# Designing a minibinder against an alphaproteobacterial multidrug transporter

The binder covers a patch of target where a helix rich in small and aliphatic side chains runs beside histidine-bearing and hydrophobic strands, with loops and a polar helix at one edge. The target is a multidrug transporter from Alphaproteobacteria, possibly just one domain of it.

Target sequence: MAAALFSLAAGPATAASFLVHIHTGPDNPTEAALGFLVAMTAQKDGNTVTMFLAGDGASLITDAALSSVVGKGTGKLRDSFDALSKGGARIYISGNSAKTRNITDADLVGKPAEFATPDKLVELAAAADVVLSY

Starting minibinder, 76 residues: AASEVRLLLGSSERYRFYAYKYRSGGLIGVLLIAFDTRTDKFVFVFYLEDIADDDEFRRLLRNPALKAFLEKRLKS

Predicted starting complex, target first:
Amino acid sequence: MAAALFSLAAGPATAASFLVHIHTGPDNPTEAALGFLVAMTAQKDGNTVTMFLAGDGASLITDAALSSVVGKGTGKLRDSFDALSKGGARIYISGNSAKTRNITDADLVGKPAEFATPDKLVELAAAADVVLSY
Amino acid sequence: AASEVRLLLGSSERYRFYAYKYRSGGLIGVLLIAFDTRTDKFVFVFYLEDIADDDEFRRLLRNPALKAFLEKRLKS
Repeated sequence: MAAALFSLAAGPATAASFLVHIHTGPDNPTEAALGFLVAMTAQKDGNTVTMFLAGDGASLITDAALSSVVGKGTGKLRDSFDALSKGGARIYISGNSAKTRNITDADLVGKPAEFATPDKLVELAAAADVVLSY
Repeated sequence: AASEVRLLLGSSERYRFYAYKYRSGGLIGVLLIAFDTRTDKFVFVFYLEDIADDDEFRRLLRNPALKAFLEKRLKS
């Protein structure tokens, strides 16, 4: 019954965990939107995705940025964000970055997002199979 | 005006890991870098931005996940 012993071929052995760290913001729309697009593509390929938005990248969680950021050749930030959210991605935002940019809990309402510390970023990075920075 | 600091975090058989502390936007930034002893070149690894103060910086440097991340990132 070799087929039964090899049923693990149907499991998620090829799935990887991604951490996508975004520190570019709306003033660099192509790089910022590319980070979300790559994350969305990884998720569509069957991987798990965690996002960490830090520095100017923290501003990407706001409705203003989500509705306005479009990079060259990347499509809209909103579309990648919606796909990631529907796919079950978790989104962390640096609390320190948010504080200095007046990003509050109100900006997170209805989003799969929460504030986090630099320690959380490092812990997520240590746990992920793949770490990308944009 | 504050001096930038390079701190040795640890090493593996091939790499020496450093934290380079800098100021950015009134907060602290950290560049995590490795020196490749086989090639004698520095290799960029990872940025940590918007650290609130020196106490948070020191706590972050003591977090064992930091070294684990650097070692995992550079494992071939």

All structures and outcomes here are computed predictions that no experiment has tested. Each candidate is made from, and compared with, the best design so far, called the incumbent.

## The loop after strand 4 and the second helix

What does Glu49His do in the binder loop, where the glutamate rests against the target's His23 and Ala54? The candidate performs about as well as the incumbent in silico and is not kept. Histidine still meets His23 and touches Gly55 in place of Ala54, apparently an even trade in this setting.

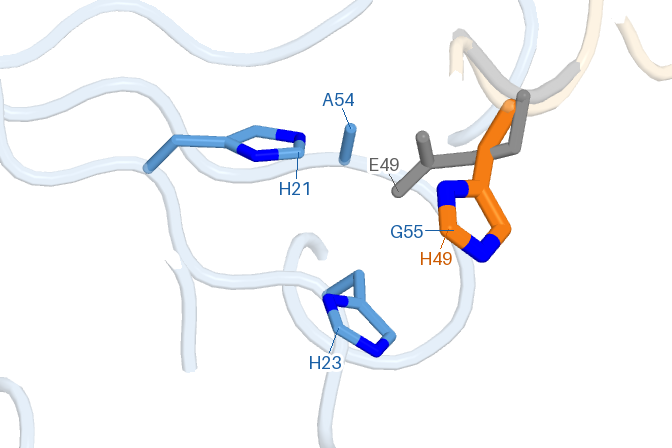
Glu49His beside target His21, His23, Ala54 and Gly55, with the old side chain in gray, the new one in orange and target residues in blue. These views use one predicted model apiece and draw its polar contacts as dashes; the description keeps to bonds found in a majority of the models.

How does the binder respond to Asn63Ser together with Phe69Met? Asn63, in the loop before helix 2, hydrogen-bonds to target Asp119 and Glu123, while Phe69, within that helix, lies over Ala125, Ala126 and Val131. The pair is predicted to diminish binding sharply. Ser63 makes no lasting contact, and Met69 keeps the alanines but misses Val131. A few contacts appear elsewhere, but binder Ala65 leaves the target and binder Asp50 loses its salt bridge to target Arg101. Serine may be too short to reach the acidic residues, though this candidate cannot separate the substitutions.

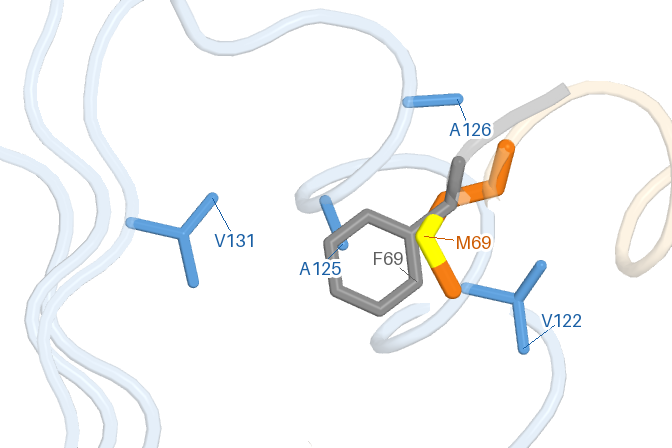
Phe69Met with target Val122, Ala125, Ala126 and Val131.

## Strand 4 and its neighbors

What follows from Phe46Lys, which replaces a strand 4 ring nestled among the target's His21, Leu121 and Val131? The candidate underperforms badly in silico. The binder no longer has a reliably predicted position, so its contacts cannot be read. Burying a charge at this largely nonpolar spot is probably costly, as is losing the ring.

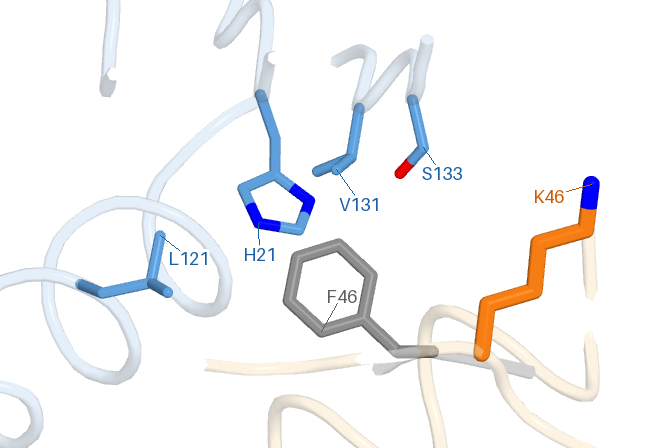
Phe46Lys with target His21, Leu121, Val131 and Ser133.

Does Leu66Ile matter in helix 2, where the leucine touches target Val122? Predicted binding is essentially unchanged, and the incumbent stays. Isoleucine also meets Val122, although binder Leu60 loses touch with that residue. Either aliphatic shape seems adequate here.

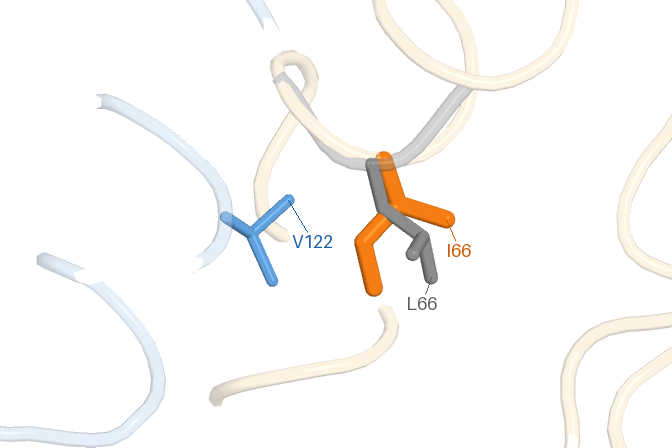
Leu66Ile with target Val122.

What about Asp50Ile combined with Asn63Ile? Asp50, in the loop after strand 4, hydrogen-bonds to target Ser97, makes a backbone hydrogen bond with Asn96 and forms a salt bridge with Arg101. Asn63 bonds to Asp119 and Glu123. Together the substitutions are predicted to destabilize the complex severely, and no dependable binding arrangement emerges. Isoleucine side chains can supply neither hydrogen bonds nor charge, which plausibly explains the result, but each position's share is unknown.

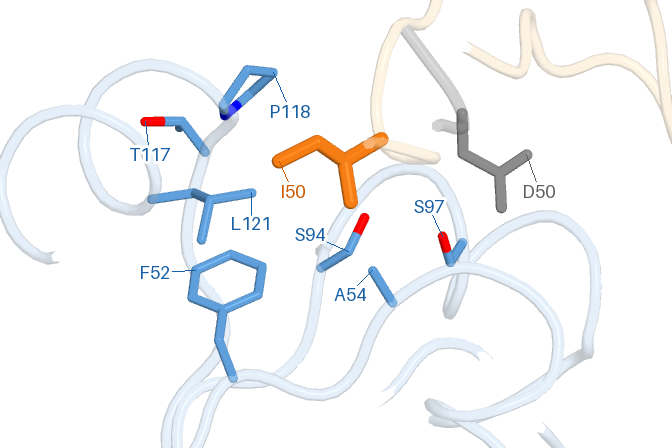
Asp50Ile with nearby target residues, including Ala54, Ser94, Ser97 and Pro118.

How does Phe46Val fare, putting a small hydrophobic side chain where the ring meets target His21, Leu121 and Val131? The modelled interface deteriorates greatly. Valine makes no persistent contact, and the neighboring loop loses the Asp50 salt bridge and the contact of Glu49 with target Ala54, despite small gains elsewhere. Taken with the lysine result, this suggests that position 46 needs the reach and breadth of a ring as well as nonpolar character.

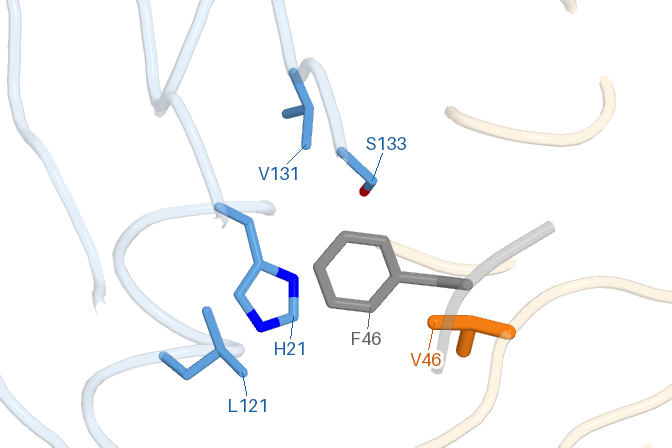
Phe46Val with target His21, Leu121, Val131 and Ser133.

What is the effect of Ile51Trp, at a loop residue that leans on target Pro118? It is predicted to impair binding heavily. No trustworthy placement of the binder remains, so the cause is uncertain, but the bulky indole may not fit the space that isoleucine fills.

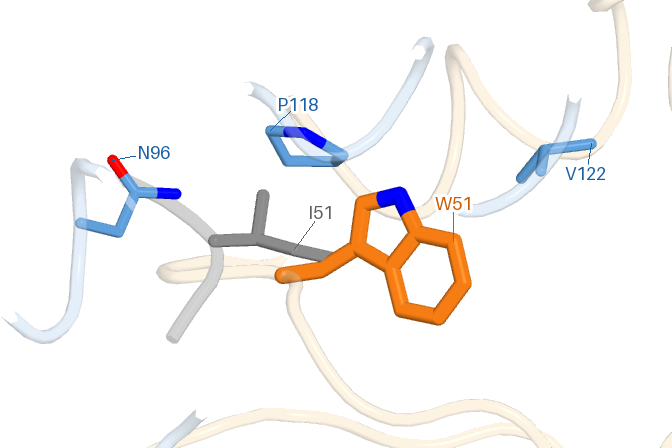
Ile51Trp with target Asn96, Pro118 and Val122.

## The binder's sheet

What happens with Leu31Asp on strand 3, where the leucine has no consistent contact with the target? This candidate outperforms the incumbent in silico and takes its place. Aspartate makes no consistent contact either, so the interface does not explain the gain. An indirect effect on the binder's fold or charge is possible.

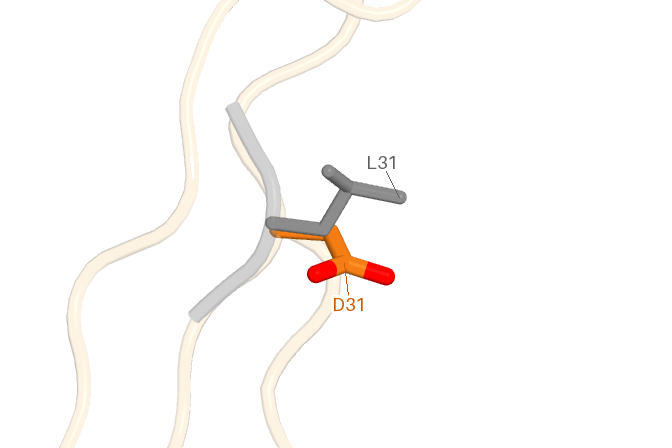
Leu31Asp, with no target residue close enough to be drawn.

With Asp31 carried forward, what do Leu27Met and Phe46Tyr do together? Leu27, on strand 3, only grazes target Thr100, and Phe46 sits among His21, Leu121 and Val131. The modelled interface improves, and both substitutions join the incumbent. Met27 lies against Asn96 and Thr100. Tyr46 keeps His21 and Val131, gives up Leu121, and hydrogen-bonds to His21 and Ser133. Meanwhile, contact with target Val122 is gained by binder Asn63 and lost by Leu48. Tyrosine seems to suit a nonpolar spot with polar groups at its rim, and flexible methionine may reach farther than leucine, but neither can be credited alone.

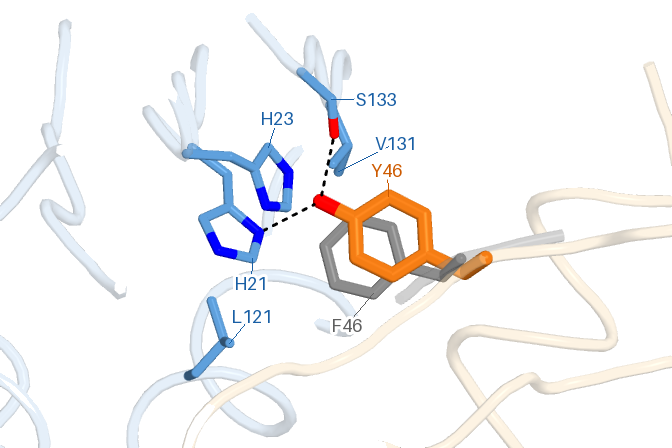
Phe46Tyr with target His21, His23, Leu121, Val131 and Ser133.

## The end of the target helix

What comes of Lys72Phe in helix 2? In the incumbent, this lysine touches target Ala126 and hydrogen-bonds to the backbone of Ala125, Ala126 and Ala128. The substitution is predicted to diminish binding greatly and is dropped. Phenylalanine finds no stable contact. Carbonyl oxygens exposed at the end of a helix welcome a positively charged donor, so the lysine probably acts as a cap that an aromatic ring cannot replace.

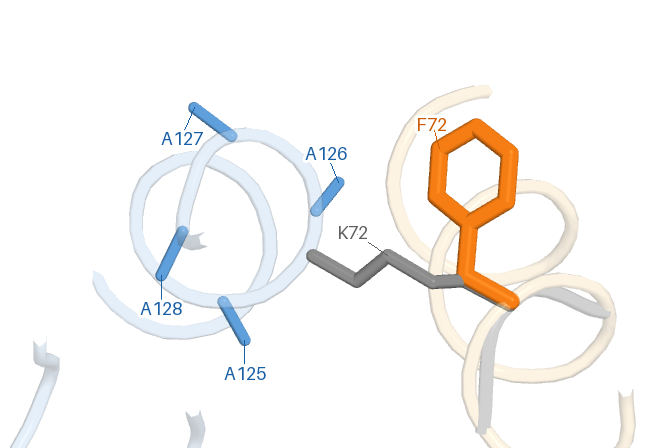
Lys72Phe with target Ala125, Ala126, Ala127 and Ala128.

## The loop after strand 4 and the first helix

How does Glu49His behave in the present incumbent when paired with Leu60Thr? Glu49 now hydrogen-bonds to target His21 and His23 and touches Ala54 and Gly55. Leu60, in helix 1, covers Pro118, Asp119 and Val122. The candidate underperforms by a wide margin in silico. His49 holds only His23, and Thr60 only Pro118. Binder Asp50 gains a bond to the backbone of target Gly55 but loses its salt bridge. The earlier tolerance of histidine might point to threonine's smaller surface as the cause, but Glu49 has more to lose in this incumbent, so both may contribute.

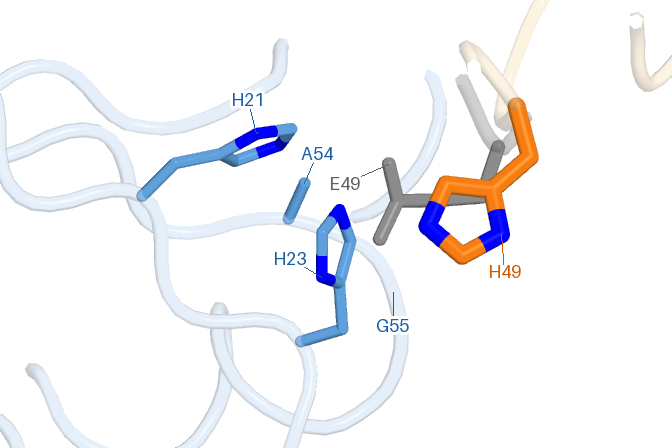
Glu49His with target His21, His23, Ala54 and Gly55.

What results from Ala52Leu with Glu56Gln? Ala52, in the loop, just brushes target Asn96, while Glu56, in helix 1, hydrogen-bonds to Asn96 and touches Pro118. The pair is predicted to destabilize the complex substantially. Yet Gln56 keeps the same contacts, Leu52 lightly meets Asn96 and Lys99, and the only loss is between binder Asn63 and target Val122. The contacts do not account for so large a drop. Removing a negative charge near Lys99 is one possible cause.

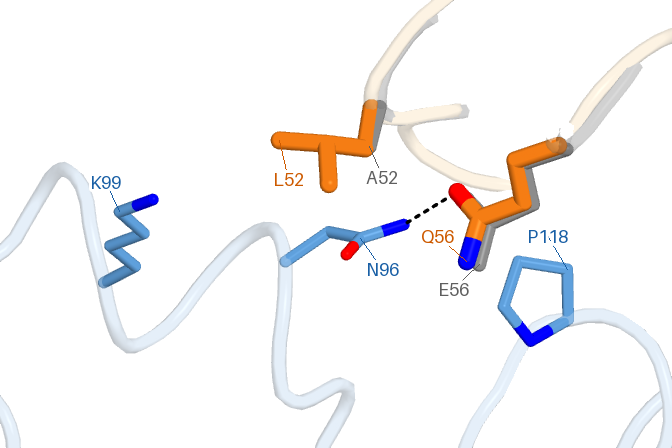
Glu56Gln and Ala52Leu with target Asn96, Lys99 and Pro118.

What does Glu49Gln do by itself, exchanging an acid for an amide at the residue bonded to target His21 and His23 and touching Ala54 and Gly55? It is predicted to impair binding and is not adopted. Glutamine keeps only Gly55, and binder Asn63 again slips off Val122. Since the side chains are nearly the same size, the carboxylate is probably what engages the histidines in this incumbent.

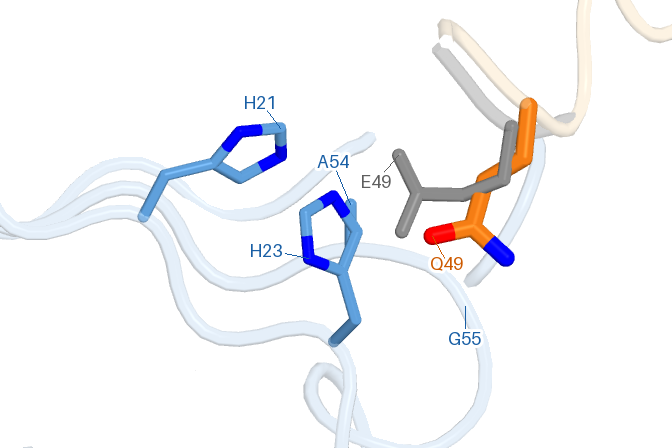
Glu49Gln with target His21, His23, Ala54 and Gly55.

How is Ala52Phe received, at the loop position that only skims target Asn96? The modelled interface is about as good as before, and the incumbent stands. The ring settles against Asn96, while binder Asn63 loses Val122. Position 52 appears to have room for bulk without profiting from it. That makes Glu56Gln the likelier source of the earlier paired loss, although leucine was never tried alone.

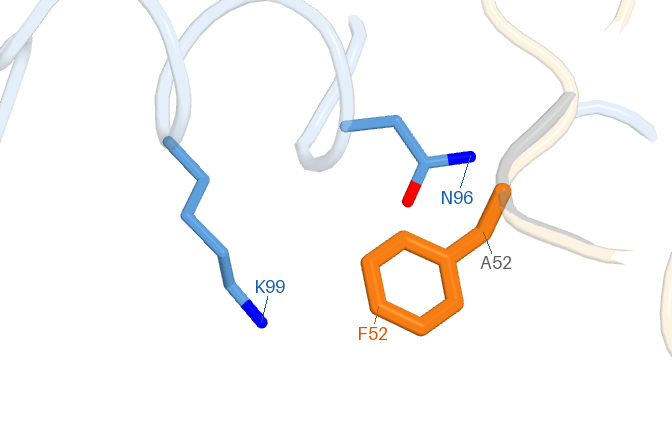
Ala52Phe with target Asn96 and Lys99.

## The helices and the flanking strands

What does Phe69Met do alone, replacing the helix 2 ring over target Ala125, Ala126 and Val131? It roughly ties the incumbent in silico and is not carried forward. Methionine keeps the alanines and loses Val131. Binder Tyr46 gives up its bond to Ser133 but gains Leu121 and Ala125, and Leu48 meets Val122 as Asn63 and Ala65 leave it. The hydrophobic contacts seem to rearrange at little cost. This casts suspicion on Asn63Ser in the earlier pair, though that candidate had Phe46 rather than Tyr46.

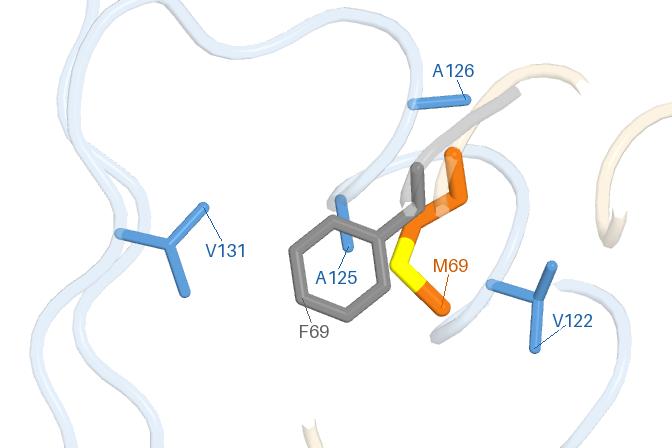
Phe69Met with target Val122, Ala125, Ala126 and Val131.

What happens when Met27His accompanies Leu60Tyr? Met27 rests on target Asn96 and Thr100, and Leu60 spans Pro118, Asp119 and Val122. The modelled interface deteriorates markedly. His27 has no sustained contact, Tyr60 keeps Pro118 and Val122 but not Asp119, and binder Glu49 loses its bonds to both target histidines. A bulkier residue at 60 may shift the binder, or histidine may be a poor stand-in for methionine. The pair leaves this unresolved.

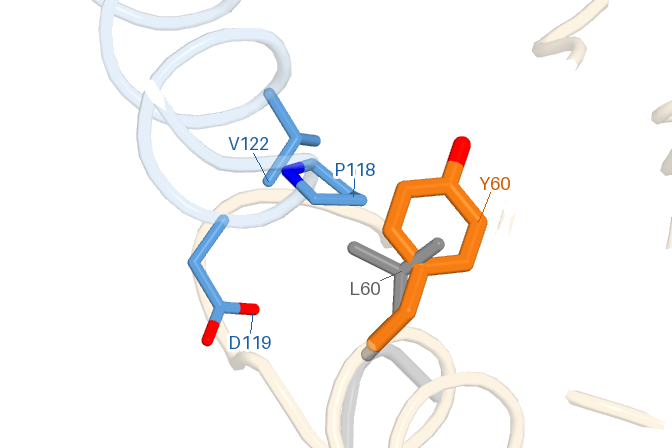
Leu60Tyr with target Pro118, Asp119 and Val122.

Does Tyr20Thr make a difference on strand 2, where the tyrosine has no regular contact with the target? Predicted binding holds about level, so the incumbent remains. Threonine also stays clear of the target, consistent with a position outside the interface.

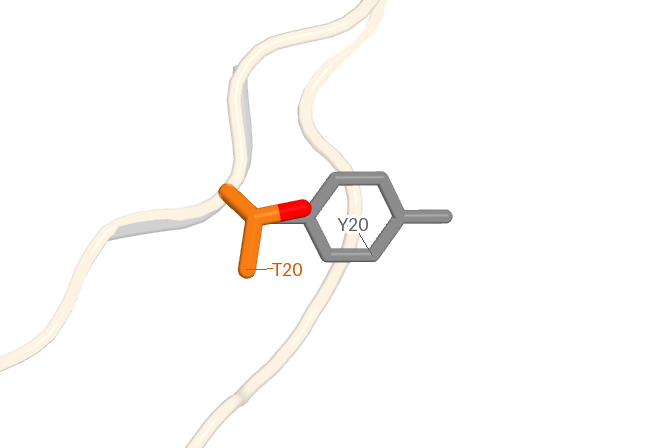
Tyr20Thr, with no target residue near enough to be shown.

## What this target wants from a binder

The best design carries Leu27Met, Leu31Asp and Phe46Tyr. It far outperforms the starting design in silico, and its interface is predicted with confidence.

Final sequence: AASEVRLLLGSSERYRFYAYKYRSGGMIGVDLIAFDTRTDKFVFVYYLEDIADDDEFRRLLRNPALKAFLEKRLKS

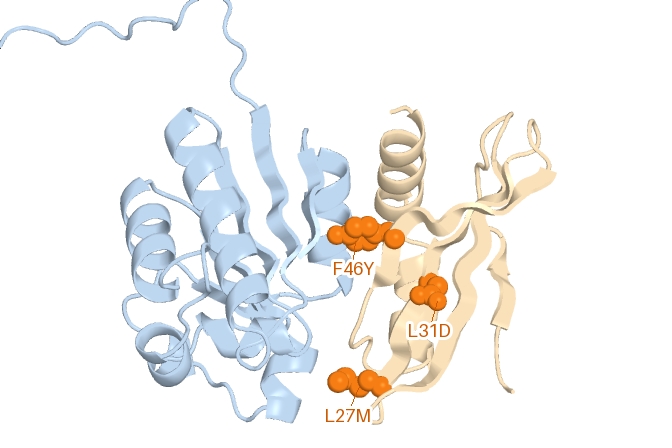
The whole final complex, with the target in pale blue, the binder in pale orange and side chains that differ from the start as orange spheres.

The predictions favor an aromatic ring at binder position 46, against target His21 and Val131. The best design uses tyrosine, whose hydroxyl can reach His21 and Ser133, alongside Met27 on Asn96 and Thr100. They also favor a carboxylate at 49 facing the histidines and a positively charged donor at 72 for the backbone at the end of the target helix. Asp31 is favored too, for reasons the contacts do not reveal.

Along that helix, the favored arrangement has medium aliphatic side chains at binder positions 51, 60 and 66, covering target Pro118 and Val122, and phenylalanine or methionine at 69 over the alanines. Asp50 facing Ser97 and Arg101, Glu56 facing Asn96, and Asn63 facing Asp119 and Glu123 look worth keeping, although the evidence for these and for Leu60 comes only from paired substitutions.

The predictions argue against lysine or valine at 46, glutamine at 49, tryptophan at 51 and phenylalanine at 72. Positions 20, 52, 66 and 69 each tolerate the single substitution tried there, without a predicted gain.